# Mutating a minibinder against the Wphvirus tail assembly chaperone

A tryptophan lies on one of the strands of the Wphvirus tail assembly chaperone, offering both a broad aromatic face and a ring NH. Hydrophobic side chains surround it, with charged ones farther out. A 93-residue helical minibinder is modelled against this surface, and each candidate below mutates the best design so far. Every structure and outcome here is a prediction, with no binding measurement behind it.

Target sequence: MIKSFDFNSDSENIFATMHLRLTDKGKFKLTIREYETEEKTGPNRKQTAVLDVAETHKLLYNLEKKLNEYAHRASTMTIIREYYSSNYLEGVSTWMLEDKSMFGMATLDPVDIHNVAFFKLRKFQEVINAVRIIAVRQEEMSRAKTLKK

Starting binder: GAEEFLEAYIEANEKGYSPAAAASGGLSDEQAAILRDFVDRYGAADFVRLLQLAASEVVNESASKIRQDLAARLLRQLLAFMHRNPDAFAEYN

A model of the two together, with the target as the first chain:
Amino acid sequence: MIKSFDFNSDSENIFATMHLRLTDKGKFKLTIREYETEEKTGPNRKQTAVLDVAETHKLLYNLEKKLNEYAHRASTMTIIREYYSSNYLEGVSTWMLEDKSMFGMATLDPVDIHNVAFFKLRKFQEVINAVRIIAVRQEEMSRAKTLKK
Amino acid sequence: GAEEFLEAYIEANEKGYSPAAAASGGLSDEQAAILRDFVDRYGAADFVRLLQLAASEVVNESASKIRQDLAARLLRQLLAFMHRNPDAFAEYN
């Protein structure tokens, strides 16, 4: 059973990875790690957003919305900051770089340190597919818990 | 506006540049006040434009490493400012 996905950021000067994982308790964990080195090994700053079913669907909706806006050549698209956290103190923002065909994602932290990752179009589509897979599985886990009661 | 701010930010910070200093840190009270003044003068839309320009410069393959690193520092500061000031950027939520 596929429970996690890994993506390398496409930025050459921000050495980041994004890990998407569905926990055994049915929570979606989105983690961005920023590394000190290009090899993406050794010391890193880790930041994680934890999303329930509703928050995961909101993220998925907004990611698909950004891809759709790009596909329709909405050249006036701007950076859109969005929060996805049950307590709003942590979250995820997403944006599009219209002139680079590149998409940004960041984990947001109330203490100041935000990790960022960038994805070219093809990789961004893979990210959306991964979130969609997790969202479906997360909802199945939630439904299974309800039925066993 | 936004283009002038980016160039001024890079110019002001490149003489004291070090990789460790550029990679570290959040949004100081002094920098937050500067960004507050920017939003007060130019509005939230120009702030979002500045964020887009900083992010584009991070991935600009033609820019120097120093310029890319300073743009990344600015990007993180802009994200932190937006996060701390949700009311000013409500239309982007």

## A55→S

Predicted affinity rises. On the binder's helix 4, A55 rests against the target's L97 and F118. Serine keeps both contacts and adds a hydrogen bond to target W95, while binder L51 and L75 also settle against that ring. The hydroxyl probably helps by supplying a polar partner with little extra bulk. S55 is carried forward.

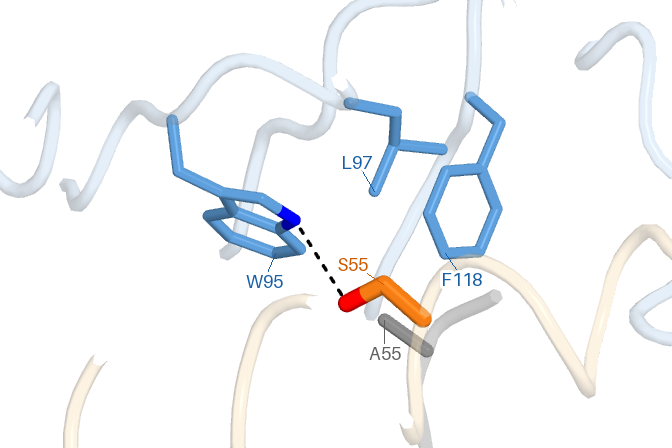
A55→S beside target W95, L97 and F118, with the old side chain gray, the new one orange and target residues blue. These views use one predicted model apiece and draw its polar contacts as dashes; some don't hold up in repeat predictions, and the text doesn't count them.

## V59→Q + L79→Q

This pair makes predicted affinity fall sharply. Binder V59, on helix 4, touches target M102 and F118, and binder L79, on helix 5, touches target W95 and H114. With the glutamines, the binder cannot be placed reliably. Polar amides likely suit this greasy surface poorly, though either mutation could be responsible.

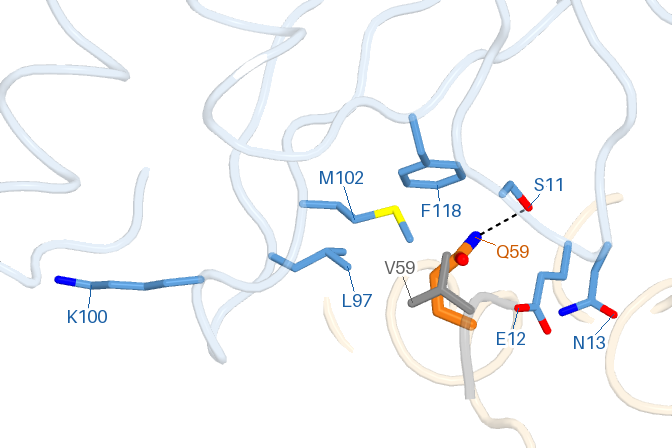
V59→Q with target residues including L97, M102 and F118.

## A23→R + L51→F

Here predicted affinity rises. On helix 2, A23 only grazes target R45, whereas arginine makes a backbone hydrogen bond with it. On helix 4, L51 contacts target M77 and W95, and phenylalanine lies against W95, plausibly a good match of two aromatic rings. Binder Q52 also gains a hydrogen bond to the backbone of target E98. This candidate alone cannot divide the credit, and both mutations are kept.

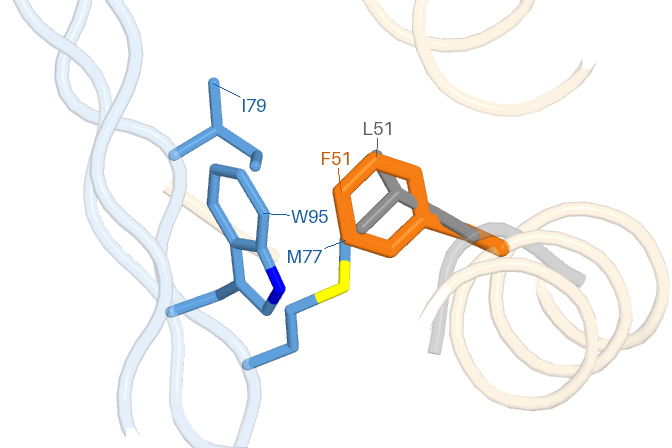
L51→F with target M77, I79 and W95.

## Y92→S

Predicted affinity falls steeply. Y92, in a loop at the binder's end, only brushes target M77, T78 and I79. Serine has no lasting contact, the binder shifts, and its A80 loses touch with target H114. Such light contacts hardly explain the drop, so the tyrosine may be supporting the binder's own fold.

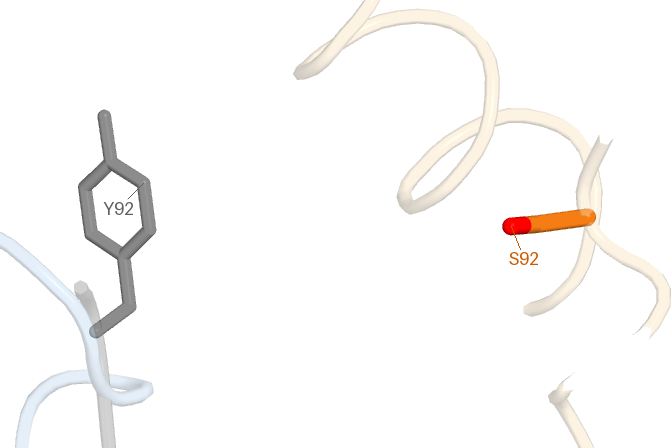
Y92→S, with the old binder laid onto the new pose.

## P86→N

The result is a large fall in predicted affinity. Binder P86 sits in a loop, just within reach of target R81, and the asparagine variant has no dependable binding mode. Proline restricts the backbone, so it may matter more for loop shape than for direct contact.

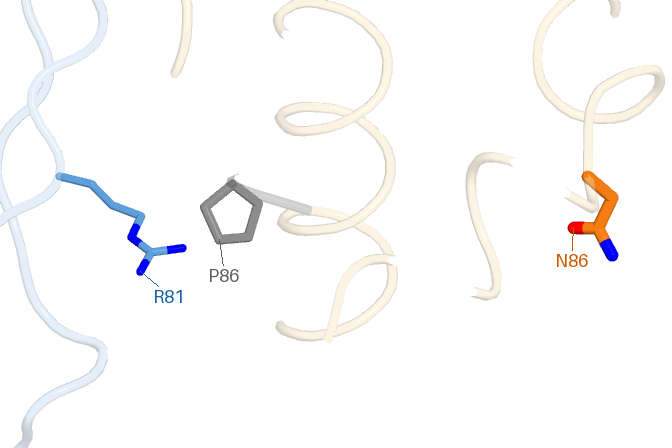
P86→N near target R81, with the variant laid onto the earlier pose.

## L27→I + A72→D

Predicted affinity falls a long way. Binder L27, in a loop, skims target D112, while A72 on helix 5 sits against target I14. No convincing complex emerges after the change. Pressing a carboxylate against isoleucine is a likely cost, but the loop mutation may contribute too.

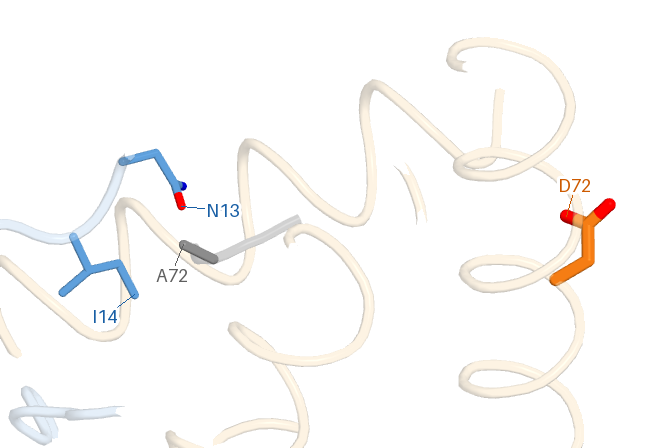
A72→D near target N13 and I14, with the variant laid onto the earlier pose.

## E61→Q

Predicted affinity holds about level. The binder's loop residue E61 lies close to another negative charge, target E12. Glutamine removes that pairing and rests against E12, and binder V58 gains a backbone hydrogen bond to target N13. Perhaps water already screens the repulsion, leaving little to gain. The best design so far keeps E61.

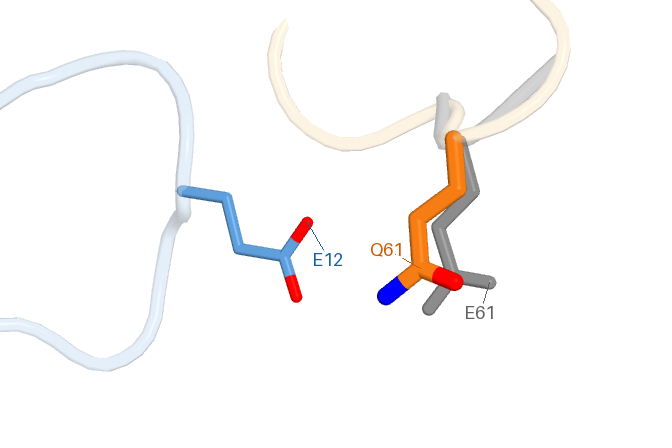
E61→Q beside target E12.

## S55→I + S56→Y

With these helix 4 mutations, predicted affinity falls heavily. Isoleucine trades serine's hydrogen bond for packing against target W95, L97 and F118. Tyrosine leans on target L97, which S56 scarcely reaches. Meanwhile binder Q52 loses its hydrogen bonds to the backbone of target M96 and E98, and binder V59 leaves target M102. The combined bulk may keep the helix from seating closely.

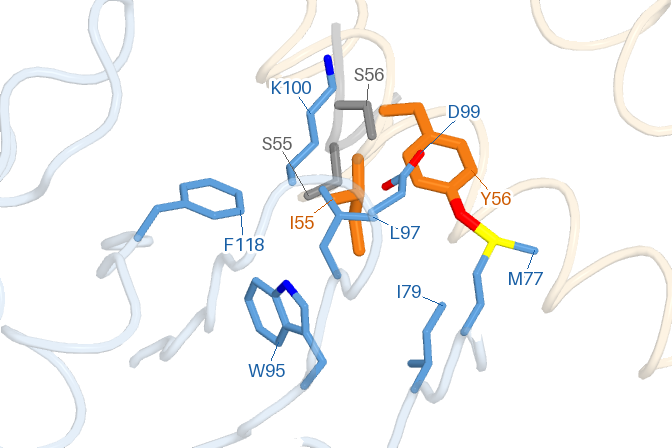
S55→I + S56→Y with target residues including W95, L97 and F118.

## Q52→R

Predicted affinity falls sharply. From helix 4, Q52 hydrogen-bonds to the backbone of target M96 and E98, and with arginine the binder's placement becomes uncertain. Glutamine can both donate and accept hydrogen bonds. Arginine's longer side chain only donates, so it probably cannot reproduce the arrangement.

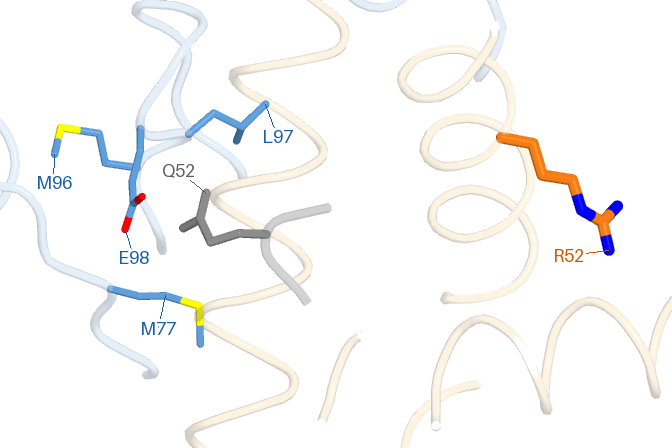
Q52→R near target M77, M96, L97 and E98, with the variant laid onto the earlier pose.

## G26→Y + R76→Q

A steep fall in predicted affinity follows. Binder G26, in a loop, has only marginal contact with target D112. R76, on helix 5, forms a salt bridge with target E34 and a hydrogen bond to the backbone of target H114. The variant finds no well-defined position. Losing the salt bridge is a plausible cause, although replacing glycine could also strain the loop.

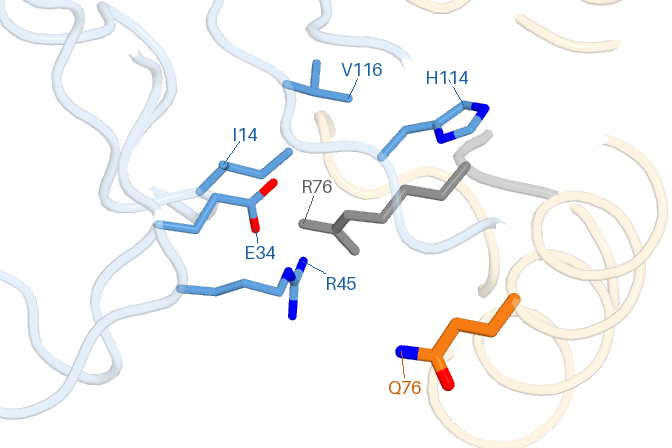
R76→Q near target E34, R45 and H114, with the variant laid onto the earlier pose.

## H83→E

Predicted affinity falls far below that of the best design so far. H83, on helix 5, hydrogen-bonds to the backbone of target L89 and lies against target L108. Glutamate leaves the complex unresolved, perhaps because a carboxylate cannot donate a hydrogen bond and sits poorly beside leucine.

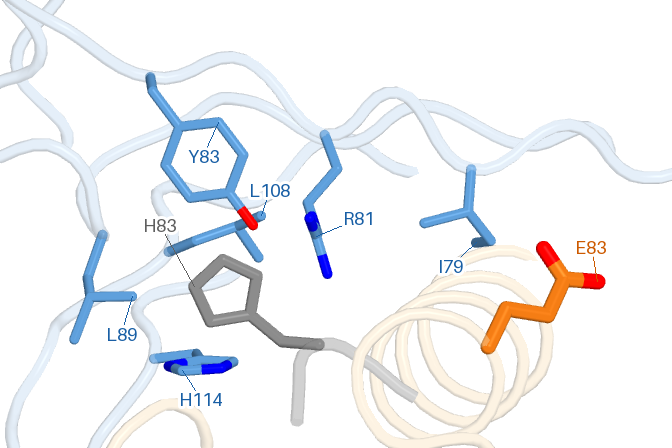
H83→E near target L89, L108 and H114, with the variant laid onto the earlier pose.

## R73→Q

For this candidate, predicted affinity rises. Neither arginine nor glutamine at this helix 5 position keeps any regular contact with the target. Elsewhere, binder R76 now touches target I113 and binder A80 gains a backbone hydrogen bond to target H114, while binder R84 loses its salt bridge with target D112. The benefit seems indirect, possibly from easing charge repulsion along the helix. Q73 is carried forward.

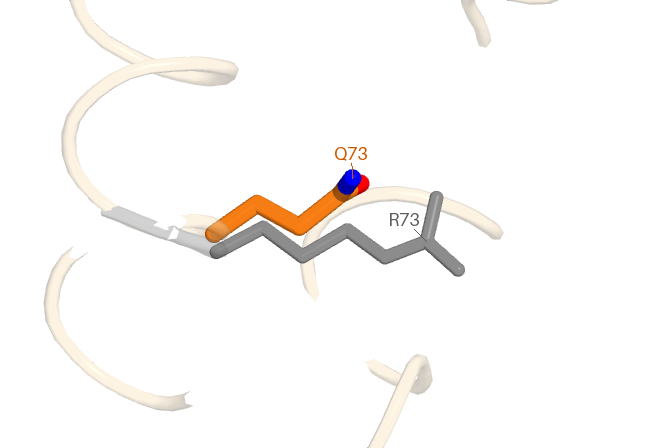
A close-up of R73→Q on the binder.

## F51→L

Predicted affinity falls when leucine returns to this helix 4 position. Both side chains touch target M77 and W95, and small gains and losses elsewhere offer no clear explanation. The broader ring probably covers those partners better. Because binder R23 remains, this reversal shows that phenylalanine helps in its own right, and F51 stays.

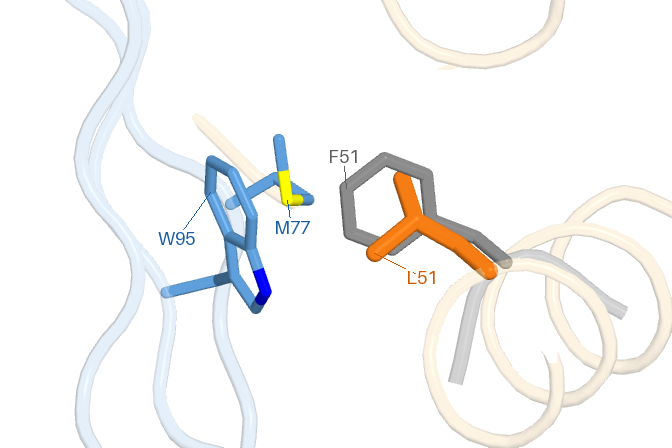
F51→L with target M77 and W95.

## A72→G

Predicted affinity falls greatly. Glycine removes the methyl group that meets target I14, and the binder no longer has a trustworthy placement. It may also loosen helix 5. Together with the earlier aspartate candidate, this suggests a preference for a small, nonpolar, helix-forming residue.

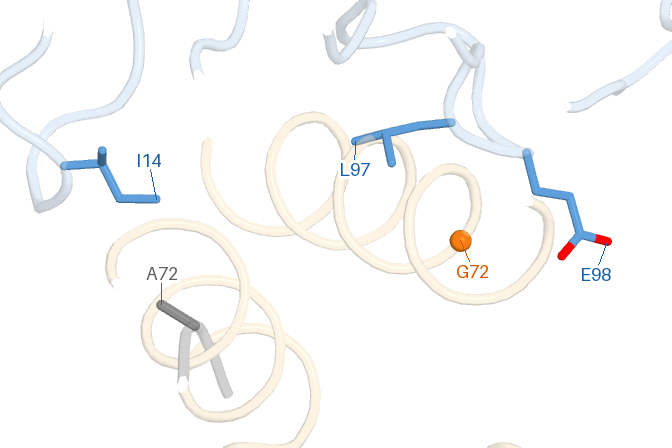
A72→G near target I14, L97 and E98, with the variant laid onto the earlier pose.

## R76→E

Reversing this charge brings a large fall in predicted affinity. Binder R76 pairs with target E34 and touches target I113, despite lying near the target's positive R45. Glutamate finds no stable partner, and the binder shifts, pulling its L75 off target F118 and its L79 off target W95. Attraction to E34 apparently matters more than repulsion from R45.

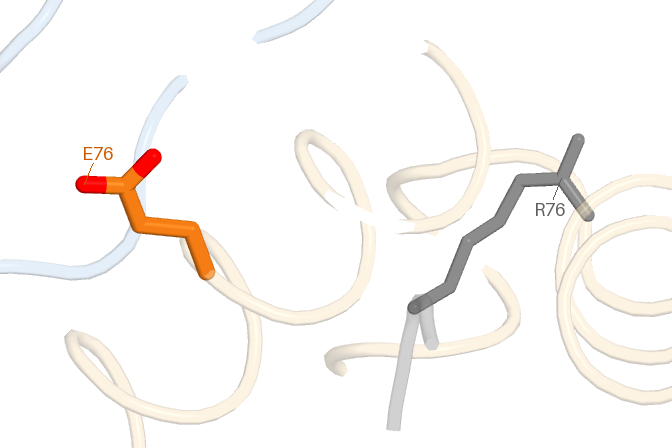
R76→E, with the old binder laid onto the new pose.

## The best design: A23→R + L51→F + A55→S + R73→Q

With these mutations, predicted affinity rises far above that of the starting binder, and the interface is modelled with confidence.

Final binder: GAEEFLEAYIEANEKGYSPAAARSGGLSDEQAAILRDFVDRYGAADFVRLFQLASSEVVNESASKIRQDLAAQLLRQLLAFMHRNPDAFAEYN

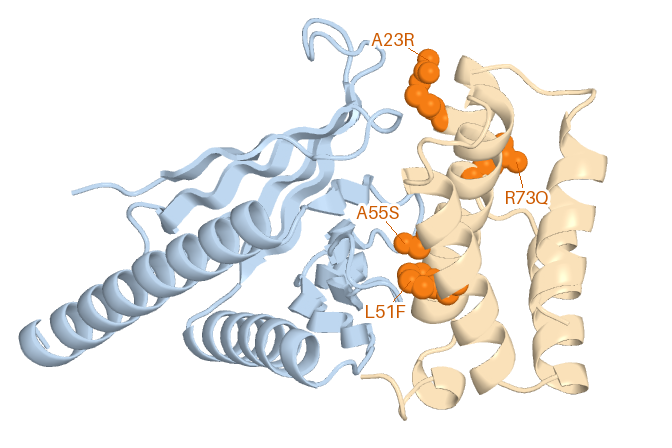
The whole final complex, with the target pale blue, the binder pale orange and side chains that differ from the start as orange spheres.

## What this target wants from a binder

The predictions favor a hydrophobic face built from helices 4 and 5. An aromatic residue at binder position 51 covers target M77 and W95, while binder V58, V59, L75 and L79 supply nonpolar packing around target F118 and W95. Alanine suits position 72, opposite target I14.

They also favor well-placed polar groups: a small hydroxyl at binder position 55 for target W95, glutamine at 52 and histidine at 83 for the target's backbone, and arginine at 76 for target E34. Away from the core, glutamine is preferred to arginine at 73, and binder P86 and Y92 are worth keeping despite their light contacts. Binder R23 reaches target E36 and R45, though its separate value is untested.

For predicted affinity, the changes to avoid are polar or charged groups on the hydrophobic face, combined bulk at 55 and 56, arginine at 52, glycine at 72, and negative charge at 76 or 83.